Engineer: The site on the copper resistance protein CopZ from Chloracidobacterium mixes small residues in loops with charged side chains on helices. How does an antibody Fv grip such a surface?

The target is: MREDIIEIEGMSCERCVRAVEAALRSLAGVETRRVEIGRAVVAYSPDTVSRAKVVEAIEEAGFACC

The starting Fv is: VH: QVQLQQSGAELVRPGTSVKMSCKAAGYNFLFIYLGWIKQRPGHGLEWIGDIDREDGEANYNEKFKVKATLTADTSSVTAYMQLSSLTSEDSAIYYCTRNGMVKIDYWGQGTLVTVSA VL: DIVMTQSPSSLAMSVGQKVTLSCKSSQSLYNSRAKVNFLAWYQQKPGQSPKMLVYFASKRASGVPDRFIGSGSGTDFTLTISSVQAEDLADYFCQQNYDEVLTFGAGTKLELK

Predicted starting complex, target first:
């Protein structure tokens, strides 16, 4: 398992945290360690999911990753 | 890819109510928050409100809080809007949208409501 | 409510010309927690739903051609079309999502002449 910190723009409230959590829950093989305003901390196996896929899910939920 | 499908056009009389639907096809997490926007010629676009489909909580533009009632089906990706006490000022196209917290990037085709005496 | 003022109200342009559309808000749209300006641009062709072009003032939505360029911050924003195409004839709206009540500008109508 690899742990990554993903910086996120566009998060202003707790509803945003729930939206990011929901997007991450949709990804098989991703463990959500922490979601807070401005970032997500996730763990995953690089053999099953890429950082790019995690970023894609967050961006589809309406945010921007750095 | 993902579409919002709205119910068909309505021709209704003043003083009645109308209920329209919006069904999403796609991932549930994309459509947690669904919104509604009114468009009339000469009045532009007006945001009516949105609903959280998971807990049923709606946020309203105060201008529409008496006029509109937003509900959702917890078992499907479907939201509803009911408009009450219809007048000619309610004649418009009503769009369902995905309100992804920060952007409105999915729009339904619109439901035309015509209020005619 | 935040008032969104667009100019010009209409504009006629030839294919290949550069177009600049203005949108001004009655208060700043920058949110320091989110680190973005909550300003979006939409295109609406006759008989169609609006289509998002730009969000966060300057981020182009997926599938939107590179000729659409959003810029500005705070209260002053622009949408630039670097080389107008025939398919760009539409109404253009700005919209703020800074406040709890979302508001739109009155729009700019772009015509080809």
């Amino acid at each position: 398992m690899r742990e990554d910190i993903i910086e996120i723009e566009g998060m202003s409230c707790e509803r945003c945290v729930r939206a990011v959590e929901a997007a991450l829950r949709s990804l098989a093989g991703v463990e959500t360690r922490r979601v807070e305003i401005g970032r997500a901390v996730v763990a995953y196996s690089p053999d099953t999911v890429s950082r790019a896929k995690v970023v894609e899910a967050i961006e589809e939920a309406g945010f921007a990753c750095c | 890819q993902v579409q919002l499908q709205q119910s068909g056009a309505e021709l209704v009389r003043p003083g009645t109510s109308v209920k329209m639907s919006c069904k999403a096809a796609g991932y549930n997490f994309l459509f947690i928050y669904l919104g509604w926007i009114k468009q009339r010629p000469g009045h532009g676009l007006e945001w009516i409100g949105d609903i959280d489909r998971e807990d049923g909580e709606a946020n309203y533009n105060e201008k529409f809080k008496v006029k509109a009632t937003l509900t959702a089906d917890t078992s499907s990706v479907t939201a509803y809007m009911q408009l009450s006490s219809l007048t000619s000022e309610d004649s418009a196209i009503y769009y369902c949208t995905r309100n992804g917290m920060v952007k409105i990037d999915y729009w339904g085709q619109g439901t035309l409501v015509t209020v005619s005496a | 409510d935040i008032v969104m003022t667009q100019s010009p109200s209409s504009l006629a342009m030839s294919v290949g010309q550069k177009v600049t559309l203005s949108c001004k808000s009655s208060q700043s749209l920058y949110n320091s927690r989110a680190k973005v300006n909550f300003l979006a641009w939409y295109q609406q062709k006759p008989g169609q739903s609006p289509k998002m072009l730009v969000y966060f003032a300057s981020k182009r939505a997926s599938g939107v051609p590179d000729r659409f360029i959003g810029s500005g911050s705070g209260t002053d924003f622009t949408l630039t079309i670097s080389s107008v195409q025939a398919e760009d004839l539409a109404d253009y709206f700005c919209q703020q999502n800074y406040d709890e009540v979302l508001t739109f500008g009155a729009g700019t109508k772009l015509e080809l002449k």

Analyst: The labels I give come from predicted scores for computed structures, not from measured affinities. Numbering is sequential along each chain; H: and L: mark the antibody's heavy and light chains, and unprefixed residues belong to CopZ. Initially, CDR-H3 lies against Gly10, Arg15, Cys16, Gly62 and Phe63. CDR-H1 and CDR-H2 meet the helices, while the light chain covers Glu9 to Ser12 and Ala64. Each design is compared with the parent sequence, the best so far.

Engineer: What does H:G100T do?

Analyst: It is predicted to be harmless but no help, so the parent sequence stays. In CDR-H3, threonine rests against Ala61, where glycine only grazed Ala61 and Gly62. Losses elsewhere may offset that, including the H:Tyr33 hydrogen bond to Arg18 and the H:Met101 contact with Phe63.

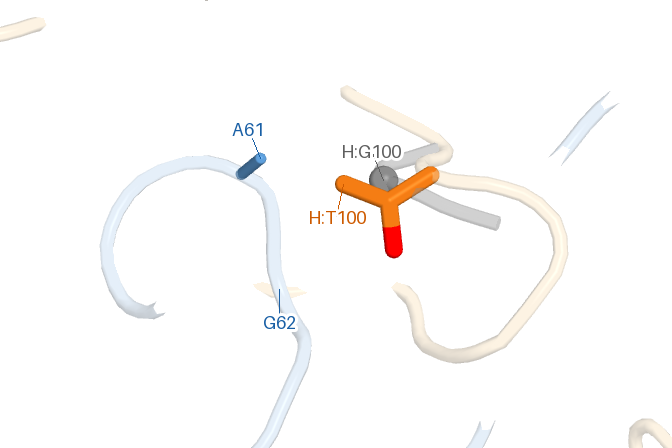
H:G100T beside Ala61 and Gly62, with the old side chain gray, the new one orange and target residues blue. These views use one predicted model apiece and draw its polar contacts as dashes; the description keeps to bonds found in a majority of the models.

Engineer: And H:Y33I/H:K103T?

Analyst: That comes out far behind in the prediction. In the parent sequence, H:Tyr33 of CDR-H1 leans on Arg15 and hydrogen-bonds to Arg18, while H:Lys103 of CDR-H3 touches Gly62. Both replacements are shorter, and isoleucine has no hydroxyl, but the mutant cannot be placed reliably, so the cause is uncertain.

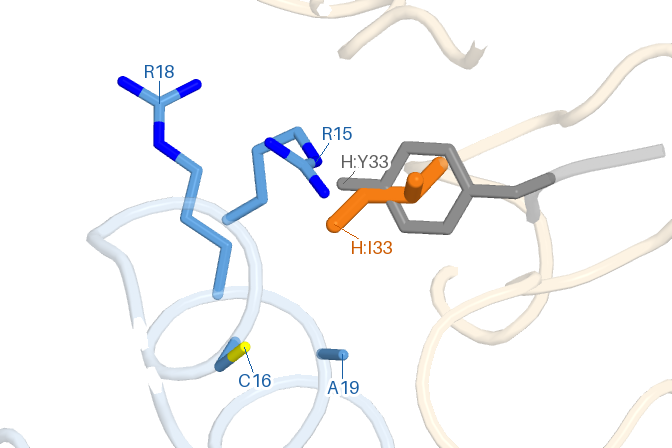
H:Y33I with Arg15, Cys16, Arg18 and Ala19.

Engineer: How about H:V102N/H:K103R?

Analyst: It outperforms in silico and becomes the parent sequence. H:Val102 made nonpolar contact with Gly10, Gly62 and Phe63; asparagine instead hydrogen-bonds to the backbones of both glycines. H:Arg103 keeps lysine's contact with Gly62 and adds bonds to the Glu59 and Gly62 backbones. Glycine leaves its backbone accessible, which plausibly suits these polar groups, though the mutations share the credit. H:Met101 also gains Ala19 and a backbone bond to Ala61, while H:Phe31 reaches Ala22 as H:Phe29 leaves that helix.

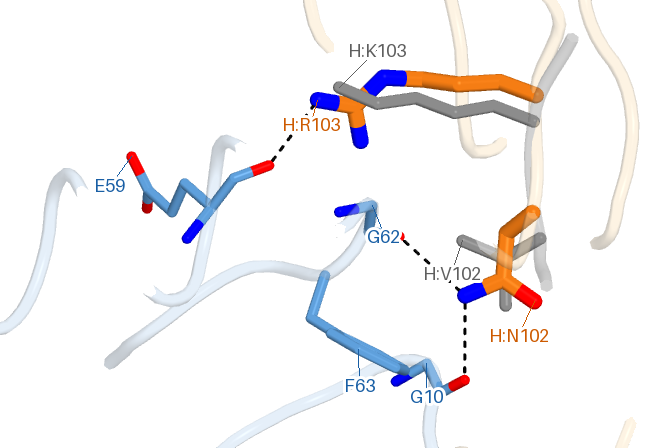
H:V102N/H:K103R with Gly10, Glu59, Gly62 and Phe63.

Engineer: What happens with H:F31N/H:N99T/H:M101I/L:N31D?

Analyst: Predicted binding is weaker. H:Ile101 keeps Arg15, Cys16 and Phe63 but loses Ala19 and the Ala61 bond, and H:Arg103 loses its bond to Gly62. The other positions change little: H:Asn31 still meets Ala22, H:Thr99 has no lasting contact, and L:Asp31 in CDR-L1 still only brushes Ser12. The lost bonds may matter, but no single mutation can be blamed.

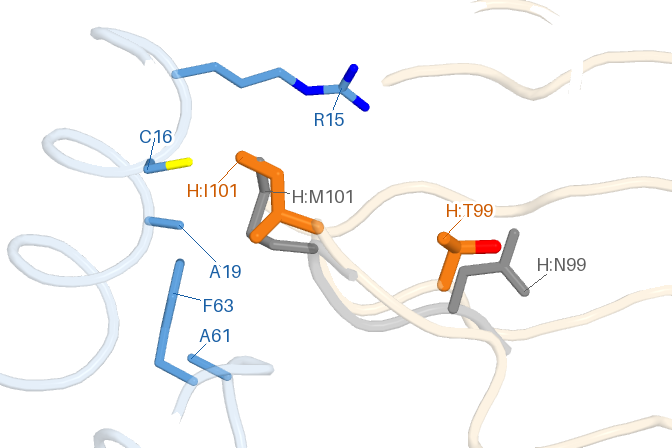
H:M101I/H:N99T with Arg15, Cys16, Ala19, Ala61 and Phe63.

Engineer: What about H:N102S?

Analyst: Serine is inferior by the score. It keeps the hydrogen bond to the Gly62 backbone but drops the one to Gly10. This isolated change suggests that asparagine's longer amide side chain is useful because it bridges two target loops.

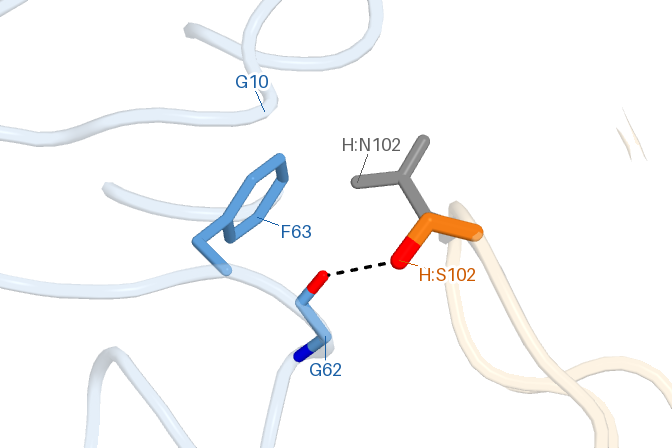
H:N102S with Gly10, Gly62 and Phe63.

Engineer: How does H:F31Y/H:G100Y/H:R103V/L:F38Q fare?

Analyst: It underperforms badly in silico, with no trustworthy binding geometry. Valine cannot make the side-chain bonds of H:Arg103, and tyrosine at H:100 may crowd Ala61. The other mutations alter rings that meet Ala22 and skim Gly10. Which change matters most is unresolved.

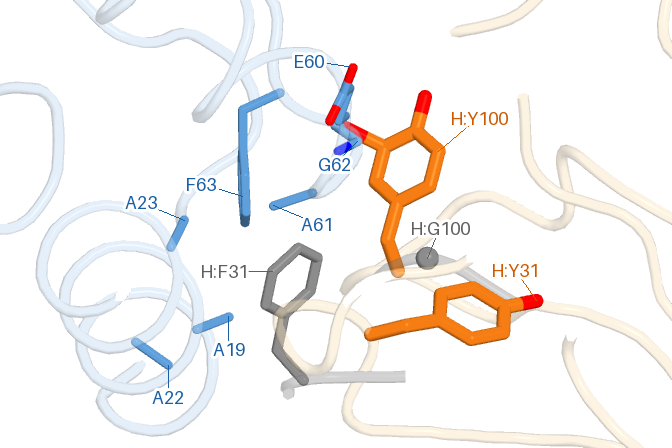
H:F31Y/H:G100Y with Ala19, Ala22, Ala23 and Glu60 through Phe63.

Engineer: And H:N102V/L:N31D?

Analyst: Predicted binding is much weaker. H:Val102 touches Gly62 and Phe63 but forms neither of asparagine's bonds. The bonds from H:Met101 to Ala61 and H:Arg103 to Gly62 disappear too, as does the H:Phe31 contact with Ala22. That fits a supporting role for H:Asn102, although L:Asp31, still marginal at Ser12, may contribute to the decline.

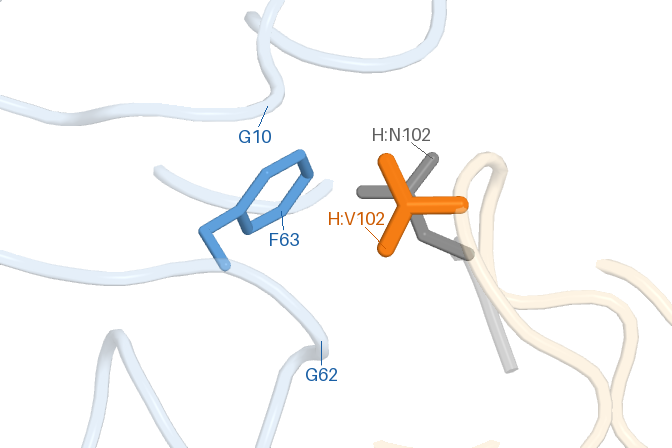
H:N102V with Gly10, Gly62 and Phe63.

Engineer: What comes of H:D52Y/H:N102F?

Analyst: The pair comes out behind in the prediction. H:Phe102 gives up both glycine bonds for contact with Cys16. In CDR-H2, H:Asp52 was only just within reach of Arg15, and tyrosine finds no consistent partner. The added aromatic surface apparently fails to replace the polar interactions.

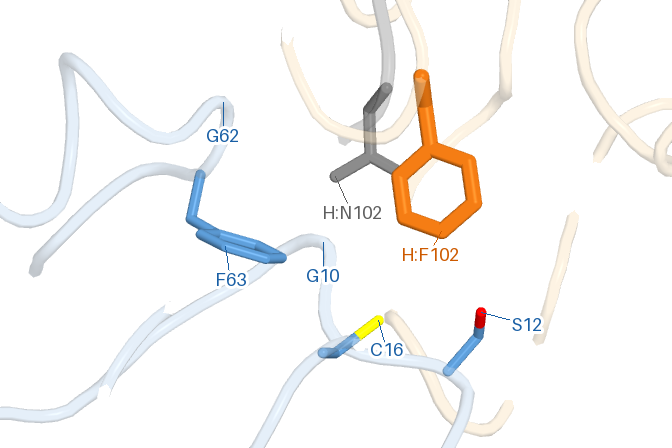
H:N102F with Gly10, Ser12, Cys16, Gly62 and Phe63.

Engineer: What does H:G100T do in the current parent sequence?

Analyst: Here it is predicted to be helpful, and it is carried forward. Glycine scarcely reached Ala61, whereas threonine sits against both Ala61 and Gly62, although H:Met101 loses its backbone bond to Ala61. The same mutation was neutral earlier, so its value seems to depend on the neighboring H:Asn102 and H:Arg103.

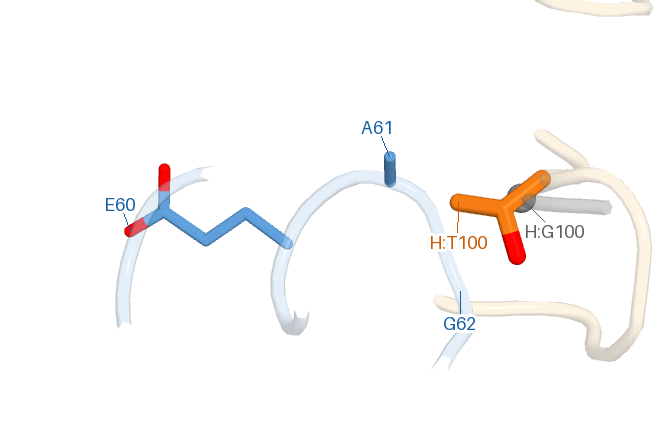
H:G100T with Glu60, Ala61 and Gly62.

Engineer: How about H:N28Q/L:A34R/L:F38H/L:F56Q?

Analyst: This design is far inferior by the score, and its placement is unreliable. L:Ala34 in CDR-L1 had fitted against Gly10, Met11 and Ser12, bonding backbone to backbone with Gly10; arginine may be too large there. Glutamine removes the L:Phe56 ring of CDR-L2 from Gly10, Phe63 and Ala64. H:Asn28 and L:Phe38 had only fringe contacts, but the effects cannot be separated.

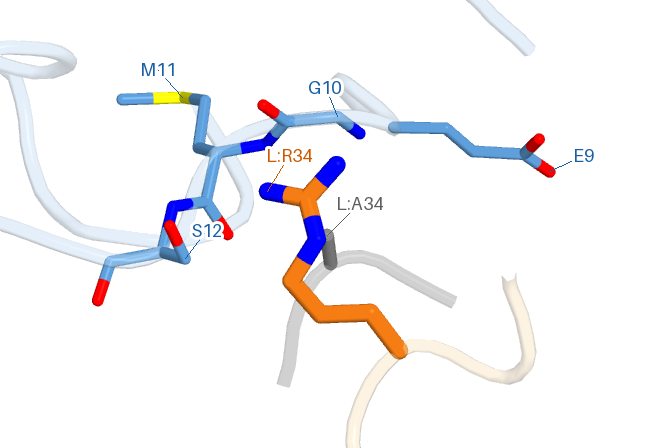
L:A34R with Glu9, Gly10, Met11 and Ser12.

Engineer: And L:F56H alone?

Analyst: It is predicted to be very harmful. Phenylalanine's close fit against Gly10, Phe63 and Ala64 gives way to glancing contacts with Glu9, Gly10, Gly62 and Ala64. H:Met101 also loses Phe63, and a new bond from H:Arg98 to the Glu60 backbone does not compensate. Histidine is probably too small and polar for this patch.

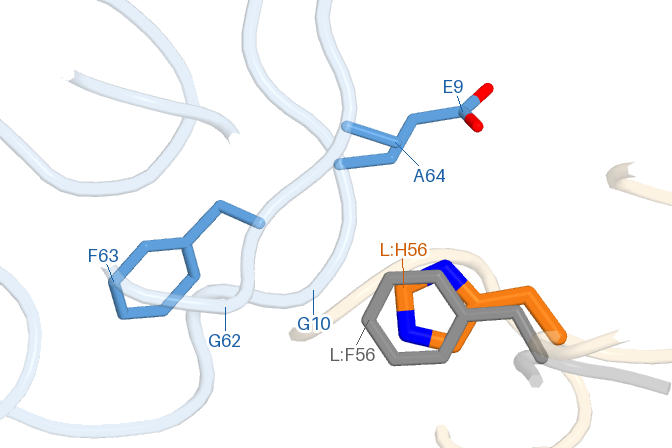
L:F56H with Glu9, Gly10, Gly62, Phe63 and Ala64.

Engineer: What about H:T100G/H:M101Q/H:N102H/H:R103K?

Analyst: It falls far behind in the prediction. H:Gly100 loosens the fit at Ala61 and Gly62. H:Gln101 keeps Ala19 and Phe63 and regains the Ala61 backbone bond, but leaves Arg15 and Cys16. H:His102 bonds to Gly10 and Ser12, missing Gly62, and H:Lys103 lacks both of arginine's bonds. L:Val36 also loses Gly10. Together these suggest a weakened hold around Gly62.

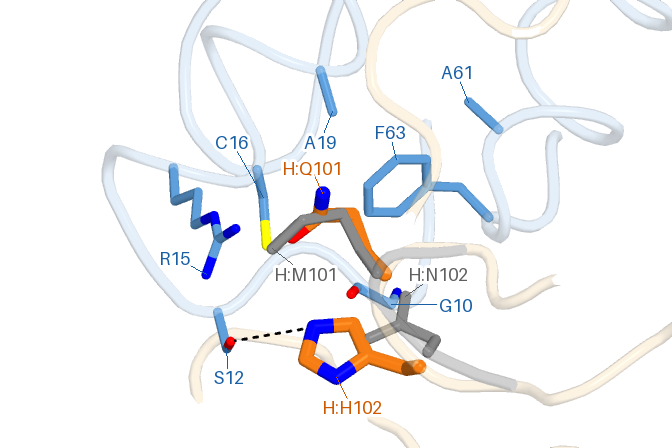
H:M101Q/H:N102H with Gly10, Ser12, Arg15, Cys16, Ala19, Ala61 and Phe63.

Engineer: How does H:F31N/H:I32F/H:M101I/L:R33I do?

Analyst: It is superior by the score and becomes the parent sequence. In CDR-H1, H:Phe32 lies against Glu60, where isoleucine had no stable partner, and H:Arg98 gains a salt bridge to that glutamate. Other contacts shrink. H:Asn31 only skims Ala22 and Ser26, where phenylalanine covered Arg18, Ala19 and Ala22. H:Ile101 keeps Arg15, Cys16 and Phe63 but loses Ala19. L:Ile33 still touches Ser12, without arginine's backbone bond to it or contact with Ile37.

The gains at Glu60 are a plausible explanation, but no mutation is isolated. H:F31N and H:M101I also appeared in a design that underperformed, so neither guarantees improvement.

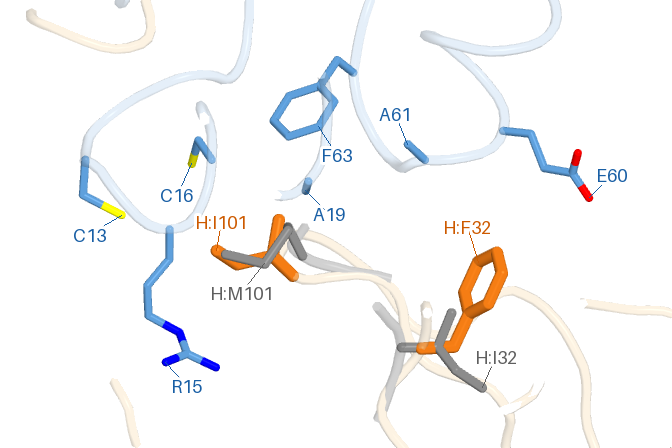
H:M101I/H:I32F with Cys13, Arg15, Cys16, Ala19, Glu60, Ala61 and Phe63.

Engineer: What happens with H:N31K/H:Y33R?

Analyst: The design underperforms in silico. H:Tyr33 was hydrogen-bonded to Arg15, while arginine holds no target contact, and H:Lys31 merely grazes Ala22. Adding positive charges near Arg15 and Arg18 may also cause repulsion.

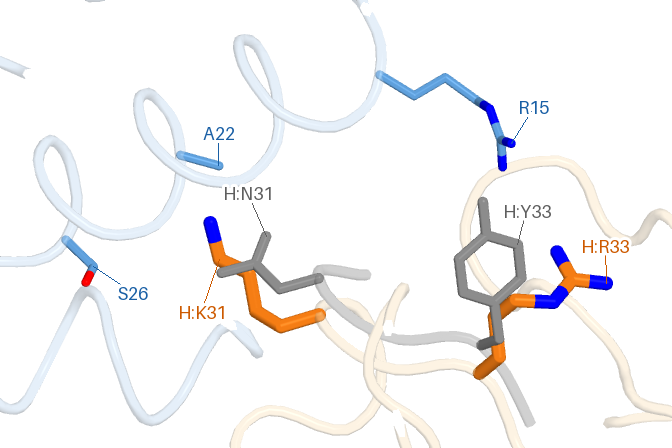
H:N31K/H:Y33R with Arg15, Ala22 and Ser26.

Engineer: And L:N31Y?

Analyst: Predicted binding is weaker. Tyrosine makes fuller contact with Ser12 than asparagine did, so the contacts do not explain the decline.

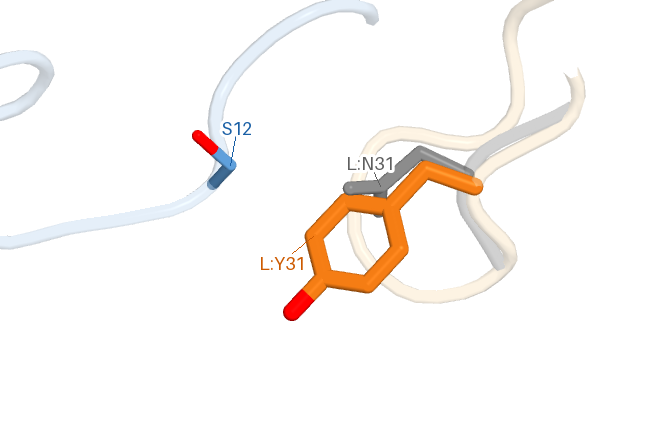
L:N31Y beside Ser12.

Engineer: Which design is best overall?

Analyst: The one carrying H:F31N/H:I32F/H:G100T/H:M101I/H:V102N/H:K103R/L:R33I. It comes out far ahead of the start in the prediction, with a confidently modelled interface.

Its sequence is: VH: QVQLQQSGAELVRPGTSVKMSCKAAGYNFLNFYLGWIKQRPGHGLEWIGDIDREDGEANYNEKFKVKATLTADTSSVTAYMQLSSLTSEDSAIYYCTRNTINRIDYWGQGTLVTVSA VL: DIVMTQSPSSLAMSVGQKVTLSCKSSQSLYNSIAKVNFLAWYQQKPGQSPKMLVYFASKRASGVPDRFIGSGSGTDFTLTISSVQAEDLADYFCQQNYDEVLTFGAGTKLELK

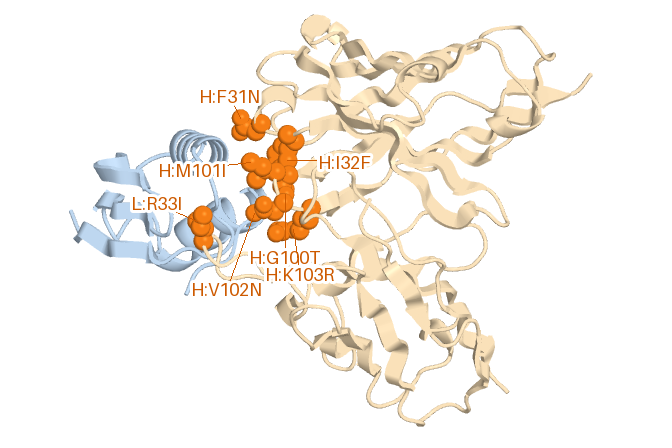
The final complex, with CopZ pale blue, the Fv pale orange and side chains that differ from the start as orange spheres.

Engineer: So what does this target want from a binder?

Analyst: The predictions favor a CDR-H3 that bonds to exposed backbone: H:Asn102 bridging Gly10 and Gly62, and H:Arg103 reaching Glu59 and Gly62. Beside them, they favor a compact threonine at H:100 and a nonpolar methionine or isoleucine at H:101 against Arg15, Cys16 and Phe63. L:Phe56 supplies a hydrophobic ring over Gly10, Phe63 and Ala64.

With less direct evidence, they favor a small L:Ala34 against Gly10, H:Tyr33 bonding to Arg15, and H:Phe32 with H:Arg98 around Glu60. They disfavor side chains at H:102 that cannot bond to both glycines, polar replacements for L:Phe56 and tyrosine at L:31. Designs that shorten H:Arg103 or add positive charge near Arg15 also fall behind, though those changes appear only in combination.